The target was the MarR-type helix-turn-helix domain of the transcriptional regulator Hpr from Bacillus licheniformis.

Target sequence: ALLFSQRMAQLSKALWKSIEKDWQQWIKPYDLNINEHHILWIAYQLNGASISEIAKFGVMHVSTAFNFSKKLEERGYLEFSKKLNDKRNTYIQLTPKGEEVFLKILESYDPTRNAVLKGAQPLHQLYGKFPEIVEMMSIIRHIYG

Starting nanobody sequence: DVQLVESGGGLVQAGGSLRLSCAASGFTFSDYKMYWGRQAPGKGREWVSFINPDGELAAYASSVKGRFTISRDNAKNTLYLQMNNLKPEDTALYYCAKRDEYDYSDPGVSWGQGTQVTVSS

Here is the predicted structure of the unmutated complex.
């Protein structure tokens, strides 16, 4: 049990470190960290998001979501507001400047530099397809369980 | 076909106000975030403001924040821009717009012909 749990932890750490490196490299020219970029993405996708939604979808603590959102506001990329019909929640919305930078970052992504995709090529050759996200979750479940 | 028809522009003294309207047709207006943009003579286009599909959240360029108010009436398929305390630097062709479906091969923007706003000093 312990050896299995520790092996899962080490593999998960390795996978995340590879994804983290690719993500950081992609956004480095824009002077953003991963949490900041993830916040911009969530606010764009939801057409405005509450701090709770940022924390949930961004997989971060509420205080972290708030602190990074304040930093992004100071740079002019987003602003805090209230909805007319939901004054209990504070919402994060991209400014025109923030939306422009987010879309520019999206256009600049180069998938040929993705280390995780390169590492998955042997699986494609062996099985004739790349794993889907759902299939990857199922594999982790079988290994973990 | 998407149609966006702006109106309400004109000549106004500095410090004055104007209210722009944009009549929309050819798409389900209430499903889209809507934008106001402007283009001053000899300059590129810039986005001025946008508003969520439900009208509950709006954002503004720093140069107009506190002076301009964007709103929408989804029952009338109409977008508005209330412009107060106008300045000569607000002189521009104003247009409403929407972003088309996100399509990696041809993402685009639909916009109207615009309405001229001229602010005299």
């Amino acid at each position: 049990a312990l050896l299995f749990s520790q092996r899962m932890a080490q593999l998960s750490k390795a996978l995340w470190k590879s994804i983290e490196k690719d993500w950081q490299q992609w956004i480095k020219p824009y002077d953003l960290n991963i949490n900041e970029h993830h916040i911009l993405w969530i606010a764009y996708q939801l057409n405005g998001a509450s701090i709770s939604e940022i924390a949930k979808f961004g997989v971060m603590h509420v205080s972290t979501a708030f602190n990074f959102s304040k930093k992004l506001e100071e740079r002019g990329y987003l602003e805090f507001s209230k909805k007319l019909n939901d004054k209990r929640n504070t919402y994060i919305q991209l400014t025109p400047k923030g939306e422009e930078v987010f879309l520019k970052i999206l256009e600049s992504y180069d998938p040929t530099r993705n280390a995780v995709l390169k590492g998955a090529q042997p699986l494609h050759q062996l099985y004739g397809k790349f794993p889907e996200i759902v299939e990857m979750m199922s594999i982790i479940r079988h290994i973990y369980g | 076909d998407v149609q966006l028809v702006e109106s309400g522009g004109g000549l106004v003294q500095a410090g004055g106000s104007l209210r722009l309207s944009c009549a929309a047709s050819g798409f389900t207006f209430s499903d889209y975030k809507m934008y106001w943009g402007r283009q001053a003579p000899g300059k590129g286009r810039e986005w001025v403001s946008f508003i969520n599909p439900d009208g509950e959240l709006a954002a503004y360029a720093s140069s107009v924040k506190g002076r301009f108010t964007i709103s929408r009436d989804n029952a009338k398929n109409t977008l508005y821009l209330q412009m107060n305390n106008l300045k000569p630097e607000d002189t521009a062709l104003y247009y409403c717009a929407k972003r088309d479906e996100y399509d990696y091969s041809d993402p685009g923007v639909s916009w109207g012909q615009g309405t001229q706003v001229t602010v005299s000093s």

All structures and outcomes described here were computed, not measured.

## Round 1: Leu57Tyr

Leu57Tyr put an aromatic ring into the binder's CDR2. The starting design, the first parent, could not be placed reliably on the target, so Leu57 had no assignable contacts. The mutation made for an equally poor predicted binder. Its placement was just as uncertain, and it was dropped.

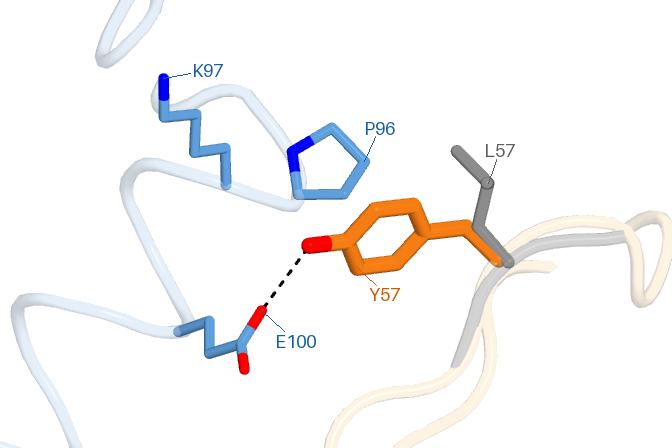
Leu57Tyr near target Pro96, Lys97 and Glu100, with the old binder overlaid on the new pose, the old side chain gray, the new one orange and target residues blue. In every panel, a dashed line is a polar contact in that particular model; the text follows the consensus of the predictions, so the two can differ.

## Round 2: Ala59Arg

Ala59Arg replaced a small CDR2 residue, its partners unknown, with a long cationic one. Predicted affinity was as poor as the parent's. No convincing binding mode emerged, and Ala59 stayed.

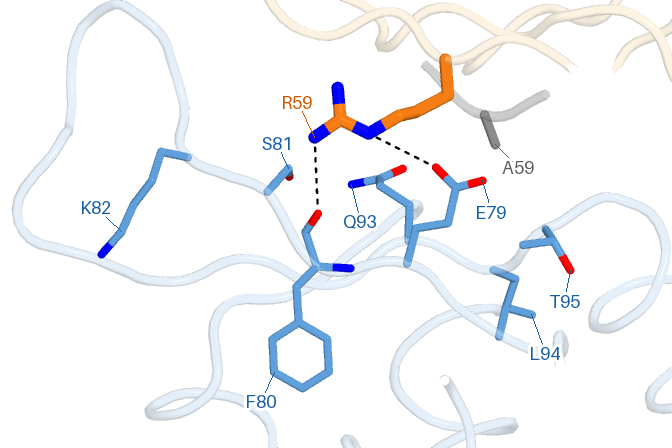
Ala59Arg with target Glu79, Ser81, Gln93 and Thr95.

## Round 3: Lys33Arg

Lys33Arg kept the positive charge at a CDR1 position whose contacts were undefined. According to the prediction, the variant bound no differently from the parent. It too lacked a dependable pose and was set aside.

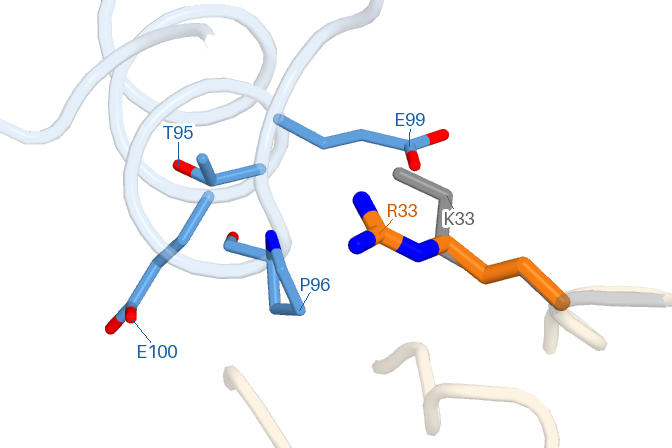
Lys33Arg, overlaid on the new pose, near target Thr95, Pro96, Glu99 and Glu100.

## Round 4: Tyr35Arg

Tyr35Arg exchanged a CDR1 ring with no established partner for a charged group. Modelled binding resembled the parent's poor showing. There was still no trustworthy interface to interpret, and the starting design remained the parent.

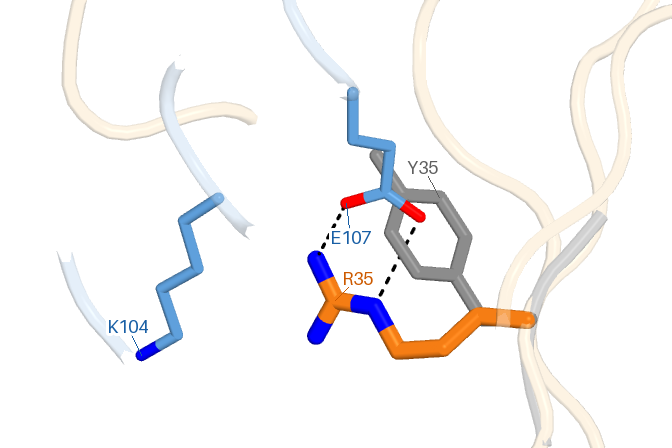
Tyr35Arg, overlaid on the new pose, near target Lys104 and Glu107.

## Round 5: Pro107Ser

Pro107Ser removed a CDR3 proline, likewise without assignable contacts. Predicted affinity improved greatly, and the variant became the parent. The binder now had a defined pose, yet Ser107 made no lasting contact with the target. Proline restricts the backbone, so removing it may have let the loop adopt a shape compatible with binding.

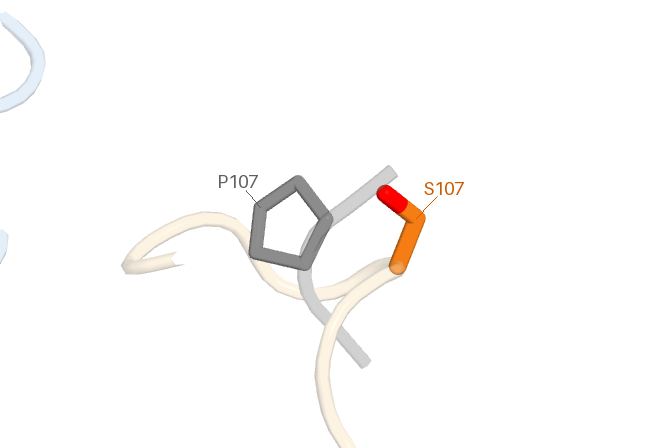
Pro107Ser, with no target residue close enough to draw.

## Round 6: Asp103Ser

Asp103Ser removed a CDR3 charge that had no consistent partner on the target. It made for an essentially unchanged predicted binder and was not kept. Ser103 grazed target Tyr44, while binder Tyr104 gained a hydrogen bond to target Gln45 and contact with target Phe102. These additions apparently brought little net benefit.

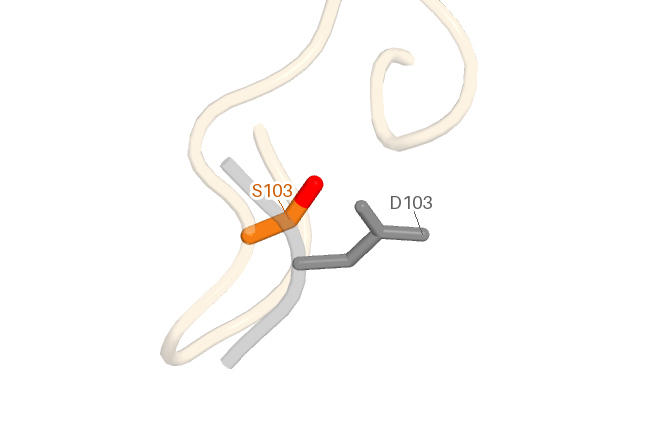
Asp103Ser, with no target residue within drawing range.

## Round 7: Asp100Ala

Asp100Ala trimmed another CDR3 aspartate lacking stable target contact. Predicted affinity was lower than the parent's, so Asp100 stayed.

The Ala100 backbone hydrogen-bonded to target Tyr44, and the pose shifted. Binder Lys33 bonded to the backbone of target Leu94, and binder Tyr35 and Trp47 met target Pro96. However, binder Tyr35 and Phe50 lost their packing against target Glu99, and binder Lys65 lost its salt bridge to target Glu79. Asp100 may have indirectly supported the more favorable orientation.

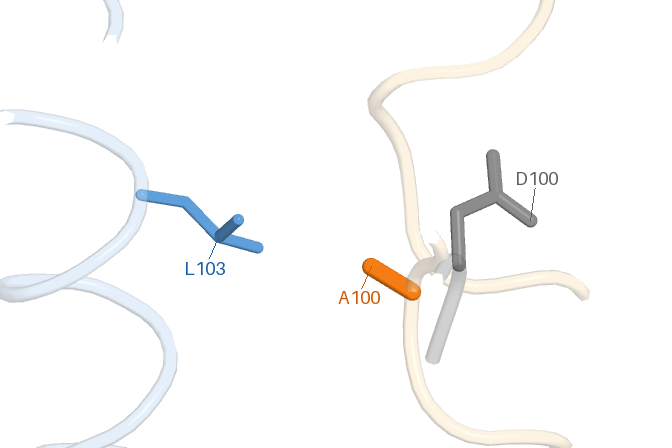
Asp100Ala, overlaid on the new pose, near target Leu103.

## Round 8: Phe50Tyr

Phe50Tyr added a hydroxyl to a CDR2 ring that lay against target Gln93, Leu94, Thr95, Pro96 and Glu99. According to the prediction, the variant bound worse than the parent, and it was dropped.

Tyr50 kept those contacts and hydrogen-bonded to the backbone of target Leu94 and Thr95. Binder Asp54 gained a salt bridge to target Lys83, and the backbones of binder Leu57 and Tyr60 bonded to target Gln93 and Glu79, respectively. These gains did not explain the decline. Perhaps crowding, or stripping water from the hydroxyl, cost more than the bonds repaid.

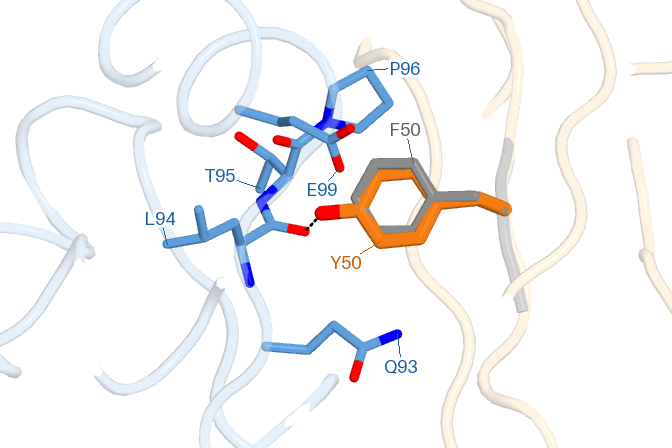
Phe50Tyr with target Gln93, Leu94, Thr95, Pro96 and Glu99.

## Round 9: Asn52Leu/Glu56Trp

Asn52Leu/Glu56Trp made CDR2 more hydrophobic. Asn52 had touched target Asn47, while Glu56 had contacted target Lys83 and Asn85 and hydrogen-bonded to the backbone of target Leu84. Predicted binding trailed the parent's by a wide margin, and both mutations were discarded. The binder could no longer be placed reliably. Lost polar interactions or added bulk could have been responsible, but this round could not separate the mutations.

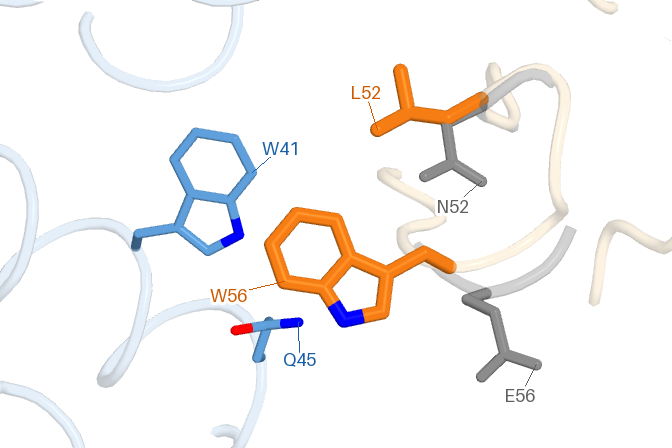
Asn52Leu/Glu56Trp, overlaid on the new pose, near target Trp41 and Gln45.

## Round 10: Glu101Lys/Val109Ile

Glu101Lys/Val109Ile changed two CDR3 residues, neither in steady contact with the target. Computed affinity improved, and the pair was carried forward.

Neither new side chain engaged the target consistently, but binder Arg99 gained a salt bridge to target Glu99, and binder Tyr104 a hydrogen bond to target Gln45. The charge reversal may have suited a site bearing several glutamates, or either mutation may have adjusted the loop. Neither could be credited alone.

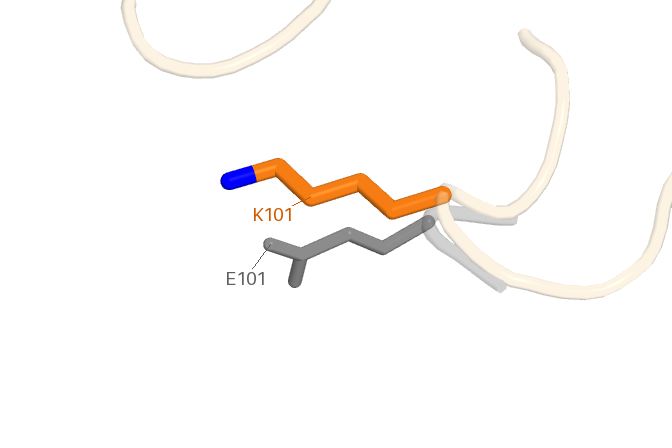
Glu101Lys, with no target residue near enough to show.

## Round 11: Phe50Leu

Phe50Leu put a smaller, aliphatic side chain in place of the ring covering target Gln93 through Pro96 and Glu99. It made for a far better predicted binder, which became the parent.

Leu50 touched only target Gln93, Pro96 and Glu99. Binder Trp47 now reached target Pro96, and binder Ala59 reached target Glu79 and Gln93, although binder Arg99 lost its salt bridge. With leucine ahead of phenylalanine and tyrosine behind it, a plausible reading was that less bulk let neighboring residues settle against the target.

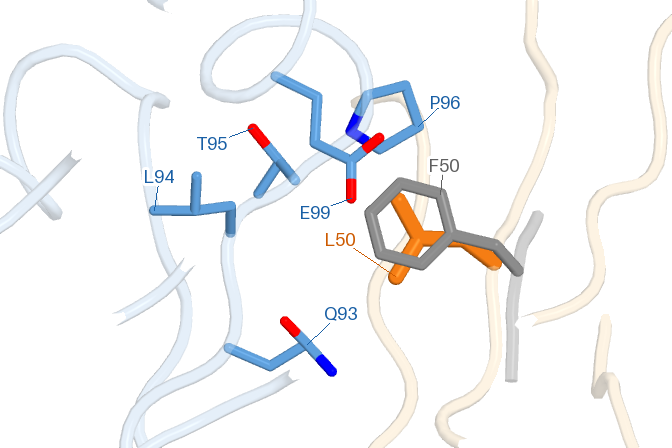
Phe50Leu beside target Gln93 through Pro96 and Glu99.

## Round 12: Glu56Trp/Tyr104Trp

Glu56Trp/Tyr104Trp enlarged residues in CDR2 and CDR3. Glu56 had touched target Lys83 and bonded to the backbone of target Leu84. Tyr104 had rested against target Tyr44, Leu103 and Leu106 and bonded to target Gln45. Predicted affinity was similar to that of the parent, which was retained.

Trp56 lay against target Lys83 and Tyr91, and Trp104 kept only the leucine contacts. Binder Lys33 and Arg99 gained packing with target Glu99 and Leu103, respectively, while binder Asp54 and Leu57 lost hold of target Lys83. Gains and losses may have cancelled. Tolerance of Trp56 here cast suspicion on Asn52Leu in round 9, though the backgrounds differed.

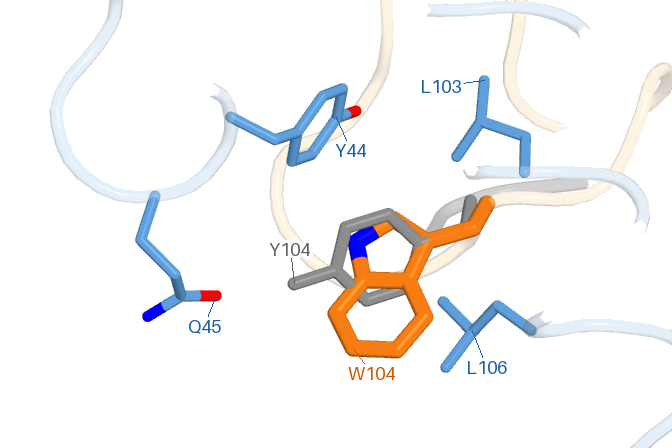
Tyr104Trp with target Tyr44, Gln45, Leu103 and Leu106.

## Round 13: Lys33Asp/Ala59Asn

Lys33Asp/Ala59Asn reversed one charge and enlarged a small residue. Lys33 had touched and hydrogen-bonded to target Asn47 and formed a salt bridge with target Glu99. Ala59 had fitted against target Glu79, Gln93 and Thr95.

According to the prediction, the variant bound far worse than the parent. It had no dependable pose and was dropped. Asp33 might have repelled target Glu99, and Asn59 might have crowded a close fit.

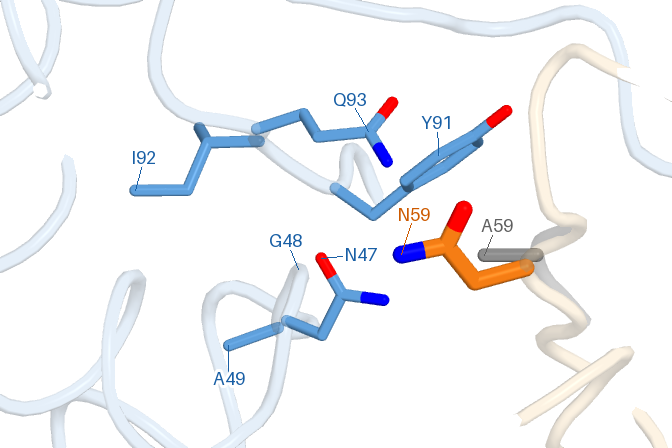
Ala59Asn, overlaid on the new pose, near target Asn47, Gly48, Tyr91 and Gln93.

## Round 14: Lys33Arg/Leu57Tyr

Lys33Arg/Leu57Tyr combined the mutations of rounds 1 and 3. In the parent, Lys33 engaged target Asn47 and Glu99. Leu57 nestled among target Gly48, Lys83, Tyr91 and Gln93, its backbone bonding to that glutamine.

Modelled binding fell far behind the parent's, and the pair was rejected. The pose became uncertain, suggesting that one or both larger side chains did not fit. The early rounds could have hidden such harm, because their parent already fared poorly.

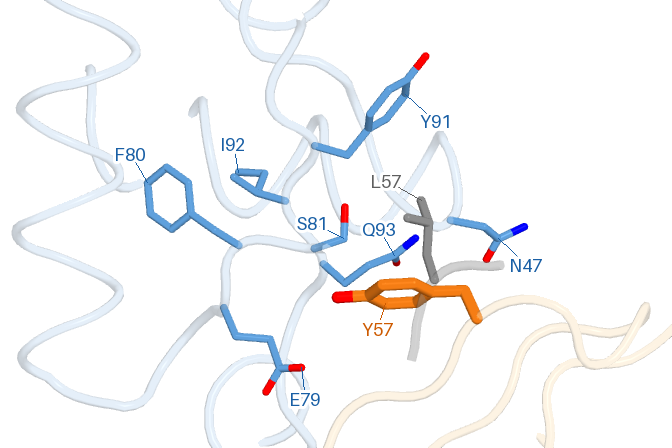
Leu57Tyr with target Asn47, Glu79, Tyr91 and Gln93.

## Round 15: Leu50Phe/Leu57Ile

Leu50Phe/Leu57Ile restored the ring at position 50 and moved the branch point at 57. Leu50 had touched target Gln93, Pro96 and Glu99, and Leu57 target Gly48, Lys83, Tyr91 and Gln93. Predicted affinity worsened sharply, so both leucines stayed.

Phe50 regained its broader footprint, while Ile57 kept the packing but lost the backbone bond to target Gln93. Binder Trp47, Asp54 and Ala59 lost their links to target Pro96, Lys83 and Glu79, respectively. This partly reversed round 11, consistent with excess bulk at 50, although Ile57 may have contributed.

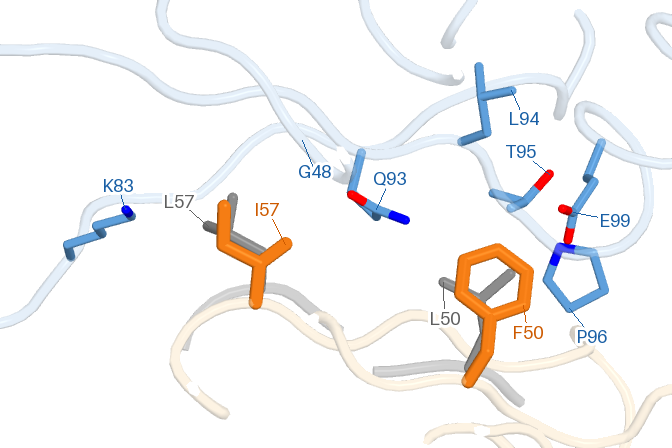
Leu50Phe/Leu57Ile with target Gly48, Lys83, Gln93, Pro96 and Glu99.

## Round 16: Lys33Asn/Ala58Gln

Lys33Asn/Ala58Gln replaced the lysine that engaged target Asn47 and Glu99, along with an alanine that only brushed target Glu79 and Gln93. The pair made for a far worse predicted binder and was not kept.

Asn33 hydrogen-bonded to both of the lysine's partners but could not form a salt bridge, and Gln58 remained peripheral. Binder Trp47 gained a hydrogen bond to target Glu100, and binder Glu56 replaced Asp54 as the salt-bridge partner of target Lys83. Binder Leu50 traded target Gln93 for Thr95, and binder Ala59 lost target Glu79. The missing charge was a plausible cause, though it was not tested alone.

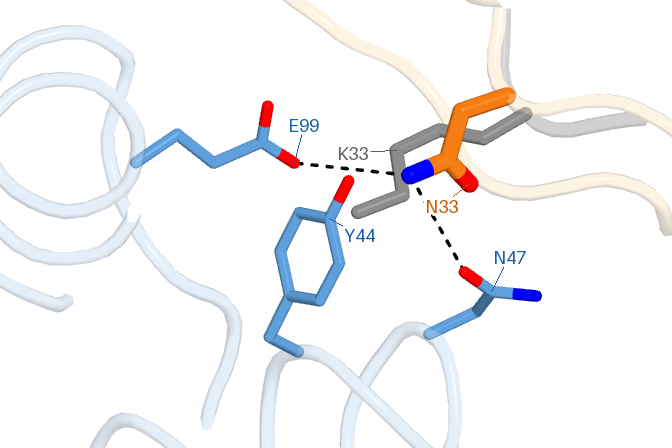
Lys33Asn with target Tyr44, Asn47 and Glu99.

## What the predictions favored

The best design came from round 11 and carried Phe50Leu/Glu101Lys/Pro107Ser/Val109Ile. It was predicted to bind far better than the start, with moderate confidence in its interface.

Final sequence: DVQLVESGGGLVQAGGSLRLSCAASGFTFSDYKMYWGRQAPGKGREWVSLINPDGELAAYASSVKGRFTISRDNAKNTLYLQMNNLKPEDTALYYCAKRDKYDYSDSGISWGQGTQVTVSS

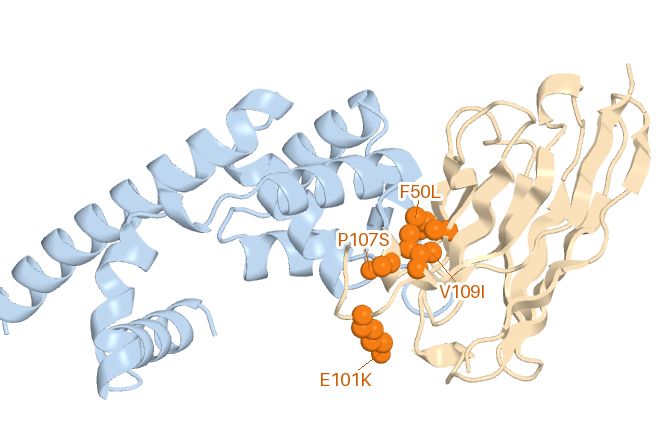
The final complex, with the target pale blue, the binder pale orange and the side chains that differ from the start as orange spheres.

The predictions favored compact hydrophobic residues in CDR2: Leu50 against target Gln93, Pro96 and Glu99, Leu57 beside target Tyr91 and Gln93, and a small Ala59 near target Glu79. Aromatic residues added to this, with binder Trp47 on target Pro96 and Glu100, and binder Tyr104 on target Tyr44, Leu103 and Leu106 while bonding to target Gln45.

The favored interface also matched charges and polar groups. Binder Lys33 and Tyr35 engaged target Glu99, binder Asp54 paired with target Lys83, and binder Lys65 with target Glu79. Binder Lys33, Asn52 and Pro53 gathered around target Asn47. In CDR3, the predictions preferred serine to proline at 107, aspartate to alanine at 100, and the Lys101/Ile109 pair, all without steady target contact.

They disfavored aromatic bulk at binder position 50, even when it brought extra hydrogen bonds. Once a pose was established, every variant that replaced binder Lys33, Asn52, Leu57 or Ala59 was predicted to bind far worse, which argued for preserving them, although that evidence came only from paired mutations.